A helical minibinder for a ribosomal RNA adenine methylase

The surface covered by this binder ran from a hydrophobic helix at the target's N-terminus, across loops carrying leucine, isoleucine and proline, to a helix with exposed arginines. The target was the ribosomal RNA adenine methylase transferase N-terminal domain-containing protein from Pseudomonadota, and the binder was an 84-residue chain of two helices joined by a loop. All structures and binding effects described here were computed, not measured.

Target sequence: MALQEFGLFISSWLRSPMQVGAVTPSSDALARAMAREIDSKEEGVIVELGPGTGAVTRALLHHGIAAERLLLVERDPHFCHLLHGRFPDVRVLQGDASKLGKLLKDAGVPKVSAVVSSLPLLSLGISLQREILRESFRILDGDGGSFIQFTYGLGSPVHPVLQRRLGLTGQPVARVLWNIPPAVVWRYGKA

Starting binder sequence: NAGLRAKIARLLRELLSTFLQIEIVEAQMALFQRQLASNQFTEQDRGEIRARLRQLQRELDGAKAEFAALKAEYDRTVRELAAS

The two are predicted to dock like this:
């Protein structure tokens, strides 16, 4: 009862666009925390999965990642169009993150040092989640490259069965307390 | 009064944050419960999903307790402002 009443109160209180922006993730703080996990001085392509409107993309650029290092993979053609306009020097590939190997091969991408994901992995079907993770770690070449993912929950954003079966190790690396709700950035690698 | 209003604003932010956390955890638990009701997982996999559900239940209980405590403090602070 109290939770349901609070939900109705919050919905009515937060109907303005300004207040809705305050309720939705503050993409700036979270995006900056994600970007800080990338070493701007190391070589290799940074692949971003599901960039949407480009909040993390912008944070990567402000963090000092050269635009030539970024490769955005986005399935939605409307977001692809937006990203092309917003970041003309950044390569955007319209495609399926479950097919990263082929996408990158066709695009001639040589070395990937990190995958940064804003995809809602746990909400995807288990087969799709598995293929995205499998493909992400395939393109990372296993040489210590990292898969960076955020979550709003307190636990791992990767399905526990897939983490075991794919041999992944993950740890929280940043808590974004100013985000509403608070978010946690996780880093994954192969065991 | 300015102090009480600032405290109310902070408590509202914390209530919203905790409410959204509760909603997210409940949605995750519902997903894993549906997976356990399917036949697509081995018994070992089911054990891992059940372990994650137990963790999520603990998080949910903690978040609900925190929400209740924040709500009580919010109600007290509103009454204090009204009496000043």
């Amino acid at each position: 009862m109290a939770l349901q009443e609070f939900g109705l109160f919050i919905s009515s209180w937060l109907r303005s666009p300004m207040q809705v922006g305050a309720v939705t993730p503050s993409s700036d703080a979270l995006a900056r925390a994600m970007a800080r996990e990338i070493d701007s001085k190391e070589e290799g392509v940074i692949v971003e999965l599901g960039p949407g409107t480009g909040a993390v993309t912008r944070a990567l650029l402000h963090h000092g990642i050269a635009a030539e290092r970024l490769l955005l993979v986005e399935r939605d053609p409307h977001f692809c169009h937006l990203l092309h306009g917003r970041f003309p020097d950044v390569r955007v590939l319209q495609g399926d993150a479950s097919k990263l190997g082929k996408l990158l091969k066709d695009a001639g991408v040589p070395k990937v040092s990190a995958v940064v994901s804003s995809l809602p992995l746990l909400s995807l079907g288990i087969s799709l989640q598995r293929e995205i993770l499998r493909e992400s770690f395939r393109i990372l070449d296993g040489d210590g490259g990292s898969f960076i993912q955020f979550t709003y929950g307190l636990g791992s954003p990767v399905h526990p069965v897939l983490q075991r079966r794919l041999g992944l190790t993950g740890q929280p690396v940043a808590r974004v307390l100013w985000n509403i709700p608070p978010a946690v950035v996780w880093r994954y690698g192969k065991a | 009064n300015a102090g009480l209003r600032a405290k109310i604003a902070r408590l509202l932010r914390e209530l919203l944050s905790t409410f959204l956390q509760i909603e997210i955890v409940e949605a995750q638990m519902a997903l894993f419960q549906r997976q356990l009701a399917s036949n697509q997982f081995t018994e070992q996999d089911r054990g891992e999903i059940r372990a994650r559900l137990r963790q999520l239940q603990r998080e949910l209980d903690g978040a609900k307790a925190e929400f209740a405590a924040l709500k009580a403090e919010y109600d007290r602070t509103v009454r204090e402002l009204a009496a000043s």

Every mutation refers to the binder. Each mutant was made from the running best, initially the starting design, and compared with it.

1. S17Y, L20Y and T42D together were predicted to destabilize the complex. On the binder's first helix, Ser17 had only grazed the target's Ile180 to Pro182 loop, whereas Tyr17 rested on Pro182. Tyr20 kept the leucine's contacts with target Ile180 and Pro181, and Asp42, in the binder's loop, formed a salt bridge to target Arg165. These apparent gains did not explain the loss, though two bulky rings a turn apart may have fitted awkwardly.

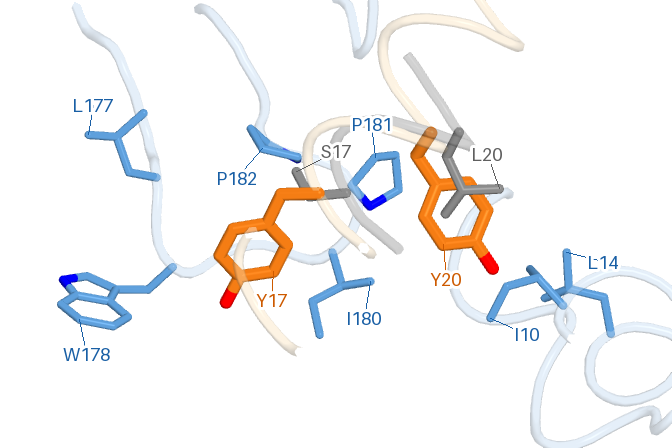
L20Y and S17Y near target Ile180, Pro181 and Pro182, with old side chains gray, new ones orange and target residues blue. In every panel, a dashed line is a polar contact in that particular model; only those that persist from model to model count as bonds in the text.

2. Combining R13W, Q35T and Q40M was predicted to destabilize the complex severely, and the binder could not be placed reliably. From the first helix, Arg13 had hydrogen-bonded to the backbone of target Trp178, and Gln35 to target His159, while Gln40 in the loop had brushed target Ile126. Losing either hydrogen bond could have mattered, but the effects were not separable.

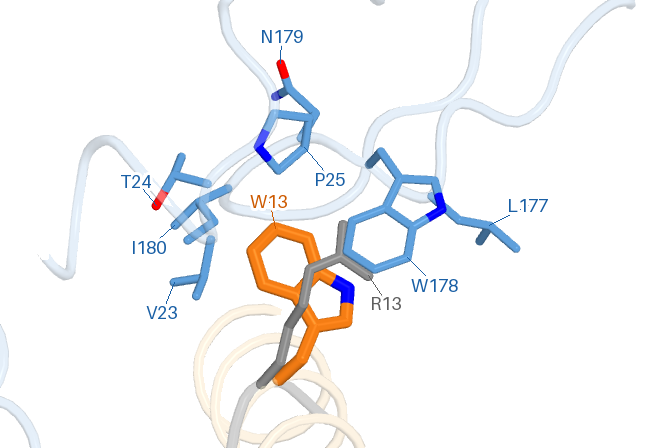
R13W beside target Trp178, Asn179 and Ile180.

3. Q28Y left the predicted stability essentially unchanged. Gln28, on the first helix, had lain at the edge of contact with target Leu122 and Thr151, and the tyrosine settled against Leu122. An aromatic ring is a reasonable partner for leucine, but it brought no evident benefit and was not kept.

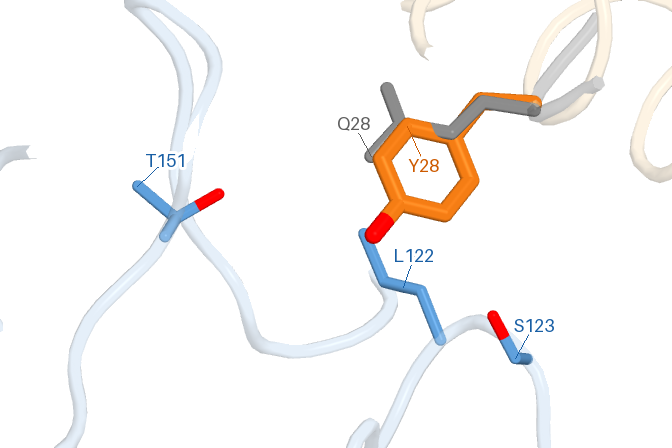
Q28Y with target Leu122, Ser123 and Thr151.

4. For L20P, F32H and Q44M, the prediction was a large destabilization, with no dependable binding geometry. Binder Leu20 had covered target Ile180 and Pro181, Phe32 had lain on target His159 and Pro160, and Gln44 had leaned on target Arg164. Proline lacks the backbone NH that a helix needs and may have distorted the first helix, although the other mutations could also have contributed.

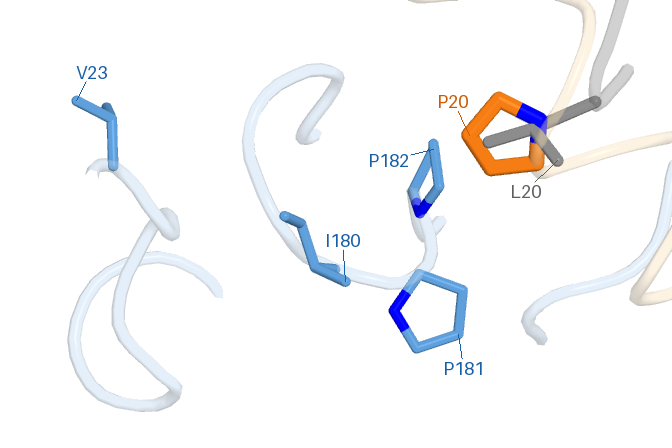
L20P next to target Ile180, Pro181 and Pro182.

5. F32W alone was predicted to destabilize the complex strongly. The tryptophan still met target His159 and Pro160 from the first helix, and binder Val25 even gained contact with target Leu154, so the contacts gave no clear cause. Perhaps the larger indole matched this surface less closely than the phenyl ring had.

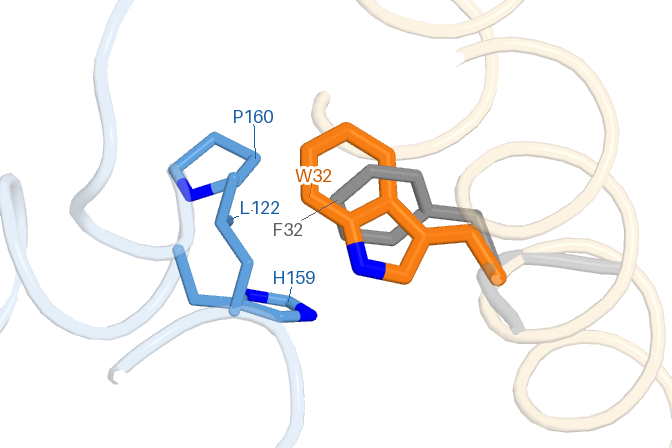
F32W with target Leu122, His159 and Pro160.

6. The mutant carrying F19Y, D45R and E48M was predicted to form a far less stable complex, and its placement was uncertain. Binder Phe19 had sat against target Leu3, Phe6 and Gly7. On the second helix, Asp45 had formed salt bridges with target Arg164 and Arg165, and Glu48 with Arg164. Reversing one charge and removing the other probably undid that attraction.

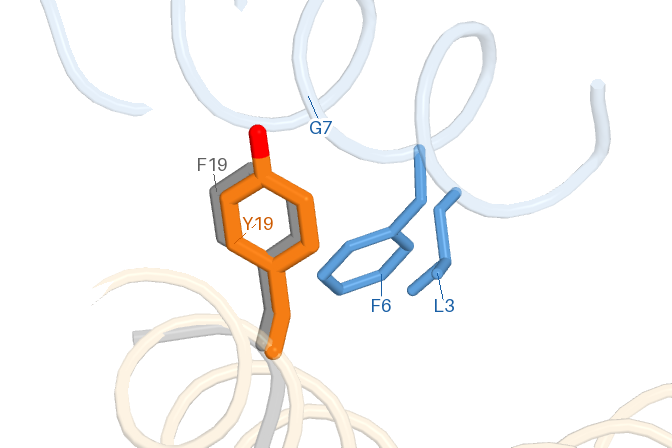
F19Y, superimposed on the earlier design's pose, near target Leu3, Phe6 and Gly7.

7. D45R by itself was also predicted to destabilize the complex greatly, again leaving no trustworthy model. Binder Asp45 had rested on target Val161 while pairing with Arg164 and Arg165. An arginine there would forfeit the salt bridges and bring a long, positive side chain up to a positive patch. This one mutation was thus sufficient for a loss like that of the preceding mutant.

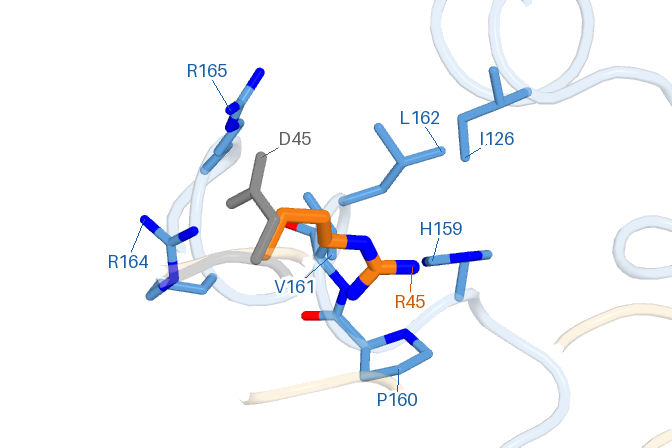
D45R, overlaid on the earlier design's pose, with target Val161, Arg164 and Arg165.

8. F67L made little difference to the computed stability. Phe67, on the second helix, had spanned target Leu3 and Phe6, and the smaller leucine reached only Phe6. Binder Ile22 also lost target Leu3, while binder Gln21 and Val25 picked up target Pro182 and Leu154, respectively. The gains and losses may have cancelled, and Phe67 stayed.

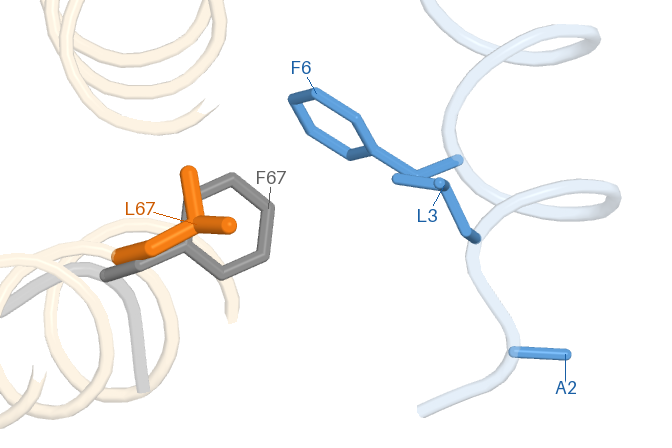
F67L beside target Ala2, Leu3 and Phe6.

9. F19H was predicted to stabilize the complex, and this mutant became the running best. On the first helix, Phe19 had packed against target Leu3, Phe6 and Gly7, yet the histidine only skimmed Phe6 and Gly7. Binder Arg52 also lost its hydrogen bond to the backbone of target Ser156. The contacts therefore did not account for the gain, though a smaller, more polar ring may have sat more easily beside the target helix.

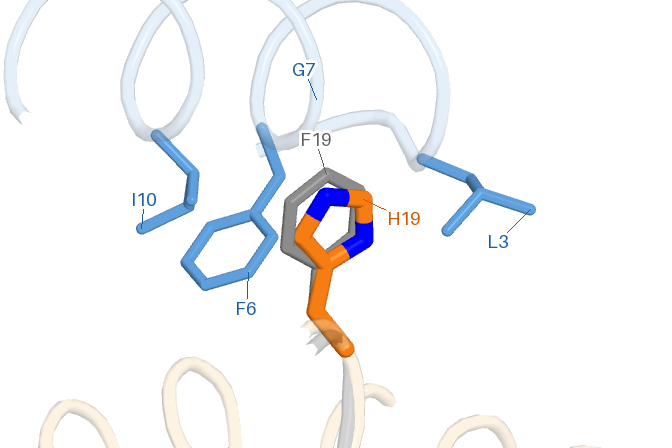
F19H with target Leu3, Phe6, Gly7 and Ile10.

10. Adding Q21H was predicted to stabilize the complex further, and it was carried forward with F19H. Gln21, on the first helix, had hardly reached target Leu154, Pro181 and Pro182, whereas the histidine packed against Leu154 and Pro182. A flat ring plausibly suited these nonpolar loop residues better than a flexible amide. Binder Leu31 also engaged target Leu122, and Arg52 recovered its bond to the backbone of target Ser156.

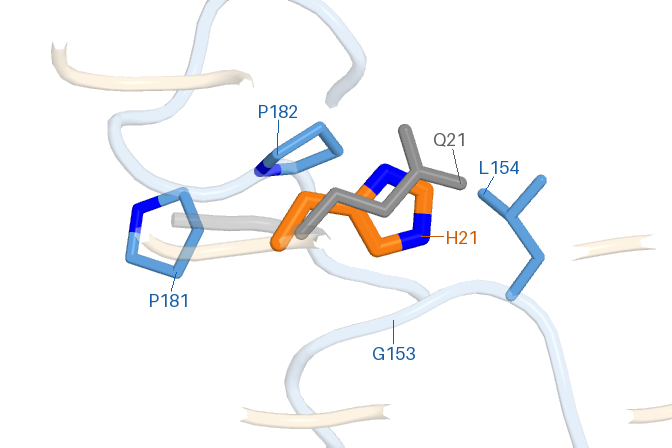
Q21H among target Gly153, Leu154, Pro181 and Pro182.

11. D45Y brought a large predicted destabilization, and no reliable bound arrangement emerged. Tyrosine could not supply the charge that had paired binder Asp45 with target Arg164 and Arg165. Since a neutral replacement fared badly too, repulsion alone was unlikely to explain this position's sensitivity. Both arginine and tyrosine removed the carboxylate and added bulk near target Val161.

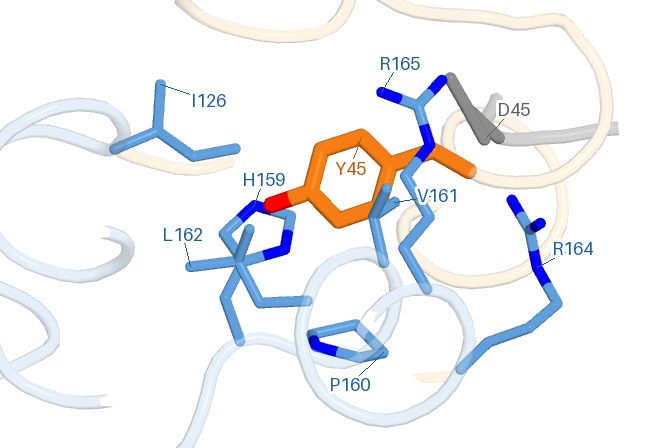
D45Y, placed on the earlier design's pose, near target Val161, Arg164 and Arg165.

12. With L16Q, the complex was predicted to be about as stable as before. Leu16, on the first helix, had contacted target Ile10 and Ile180, and the glutamine kept Ile180 while exchanging Ile10 for Trp13. Its methylene groups may have provided comparable packing despite the polar tip. The running best retained leucine.

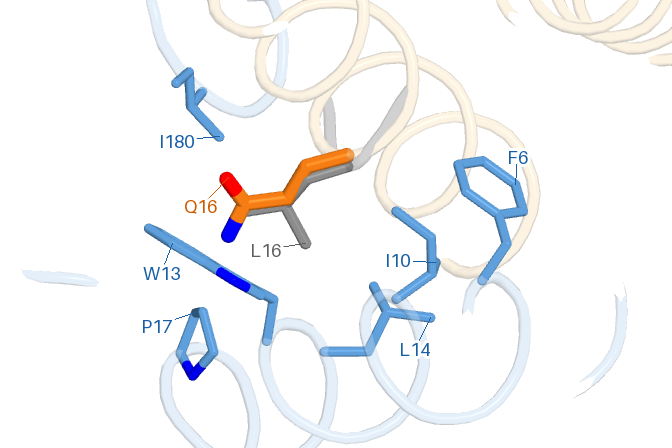
L16Q with target Ile10, Trp13, Leu14 and Ile180.

13. N39D was predicted neither to stabilize nor to destabilize the complex appreciably, and was not kept. Neither side chain at this position in the binder's loop made a persistent target contact. The added negative charge was presumably too far from the target's arginines to matter.

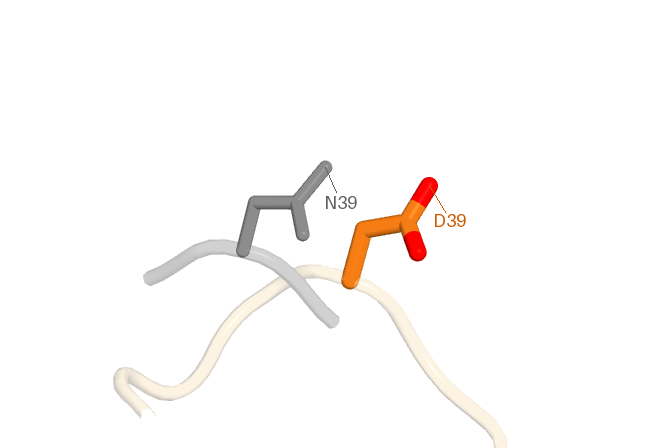
N39D, with no target residue near enough to be drawn.

14. Q35L was predicted to destabilize the complex sharply, leaving the binder without a well-defined position. Gln35, late in the first helix, had hydrogen-bonded to target His159. Leucine is roughly similar in size but has no side-chain donor or acceptor, which suggested that this polar contact helped to locate the binder.

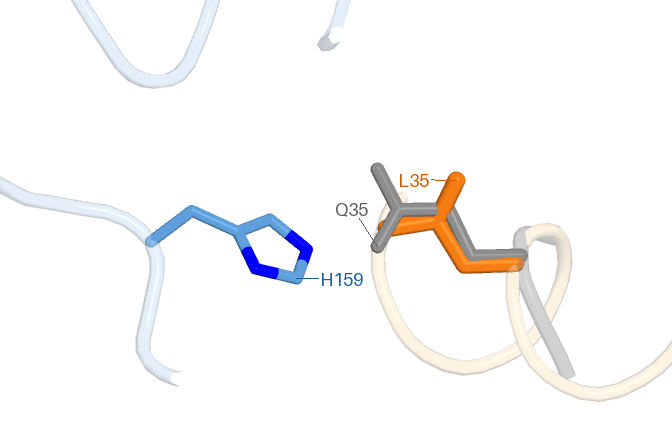
Q35L, superimposed on the earlier design's pose, beside target His159.

15. L12E had almost no effect on predicted stability and was set aside. In the running best, Leu12 on the first helix had only brushed target Phe6, and the glutamate found no lasting partner. The binder shifted, bringing its Arg13 and Leu16 onto target Leu3 and its Leu20 onto target Gly7. This end of the interface seemed to allow more than one comparable arrangement.

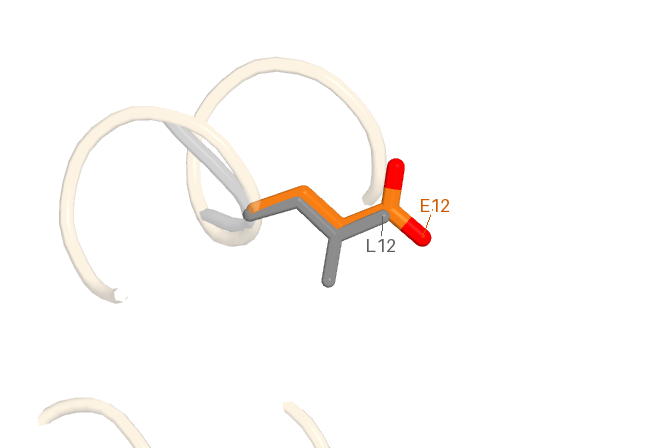
L12E, with the old binder overlaid on the new pose and no target residue close enough to be drawn.

16. Together, L31M, E48D and Q55M were predicted to stabilize the complex, and all three entered the running best. Met31, on the first helix, kept the leucine's contact with target Leu122. On the second, the shorter Asp48 preserved the packing and salt bridge with target Arg164 and also met Pro160, while position 55 made no consistent contact before or after. Binder Leu16 and Lys71 gained target Leu14 and Met1, respectively. A closer fit around Asp48 was plausible, but no single mutation could be credited.

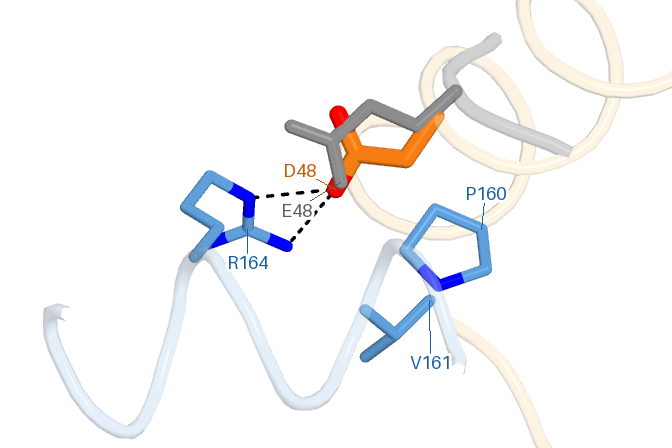
E48D with target Pro160, Val161 and Arg164.

17. The combination of H21I, M31L and Y74M was predicted to destabilize the complex. Binder Ile21 held target Pro182 but traded the histidine's Leu154 contact for Pro181, and Leu31 scarcely reached target Leu122, where the methionine had packed. Position 74, on the second helix, had no regular partner in either form. Binder Ser17 lost both its hydrogen bond to the backbone of target Asn179 and its packing on Ile180. A looser fit along the first helix was a likely cause.

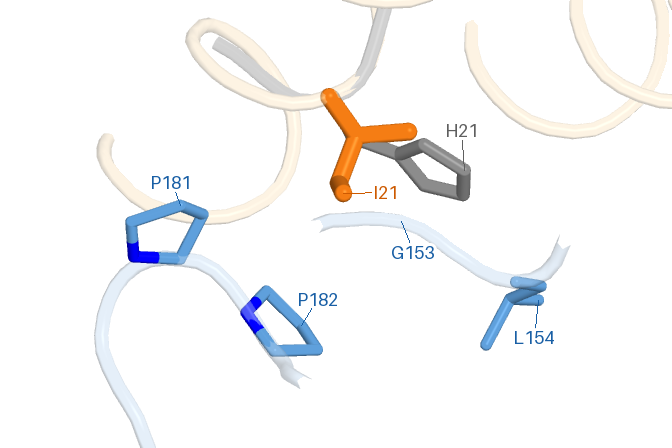
H21I near target Leu154, Pro181 and Pro182.

18. F32I, Q35L and Q44R were jointly predicted to destabilize the complex heavily, with no credible placement of the binder. The mutations altered the ring lying on target His159 and Pro160, removed the hydrogen-bond partner of His159, and put a positive charge where binder Gln44 had touched target Arg164. Q35L had been very damaging alone, so the cost of the other two remained unknown.

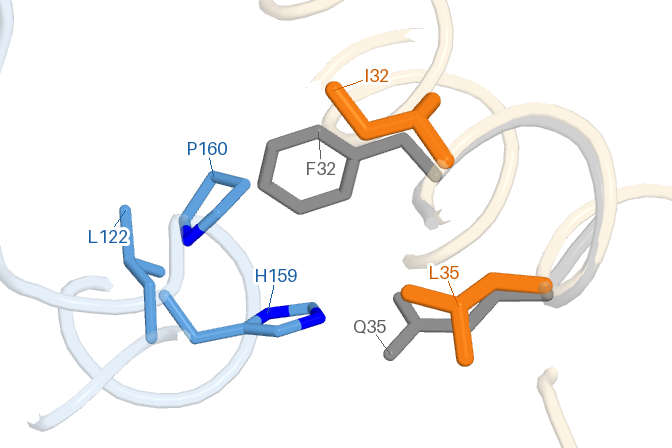
F32I and Q35L, overlaid on the earlier design's pose, with target Leu122, His159 and Pro160.

The best design overall was mutant 16, carrying F19H, Q21H, L31M, E48D and Q55M. Its interface was modelled with confidence, and its complex was predicted to be far more stable than that of the starting design.

Final binder sequence: NAGLRAKIARLLRELLSTHLHIEIVEAQMAMFQRQLASNQFTEQDRGDIRARLRMLQRELDGAKAEFAALKAEYDRTVRELAAS

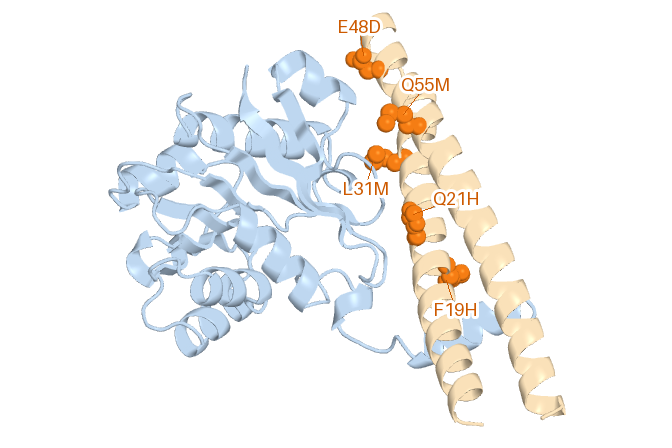
The whole final complex, with the target pale blue, the binder pale orange and side chains that differ from the start as orange spheres.

The predictions favored a binder that met target Arg164 and Arg165 with acidic side chains, above all Asp45, supported by an acid at position 48. Nearby, they favored Gln35 as a hydrogen-bond partner for target His159, and Phe32 against His159 and Pro160. Histidine was preferred at binder position 21, against target Leu154 and Pro182, and at position 19, beside target Phe6. Met31, Asp48 and Met55 were supported only as a set. In the final model, binder Leu20 and Ile24 also covered target Pro181, while Arg52 and Glu59 hydrogen-bonded to the backbone of the target's Leu154 to Val158 stretch.

Binder positions 12, 16, 28, 39 and 67 tolerated the one replacement tried at each. The predictions argued against a positive or bulky residue at 45, a nonpolar one at 35 and a larger ring at 32. Less certainly, because they appeared only alongside other mutations, tyrosines at 17 and 20 and proline within the first helix were also disfavored.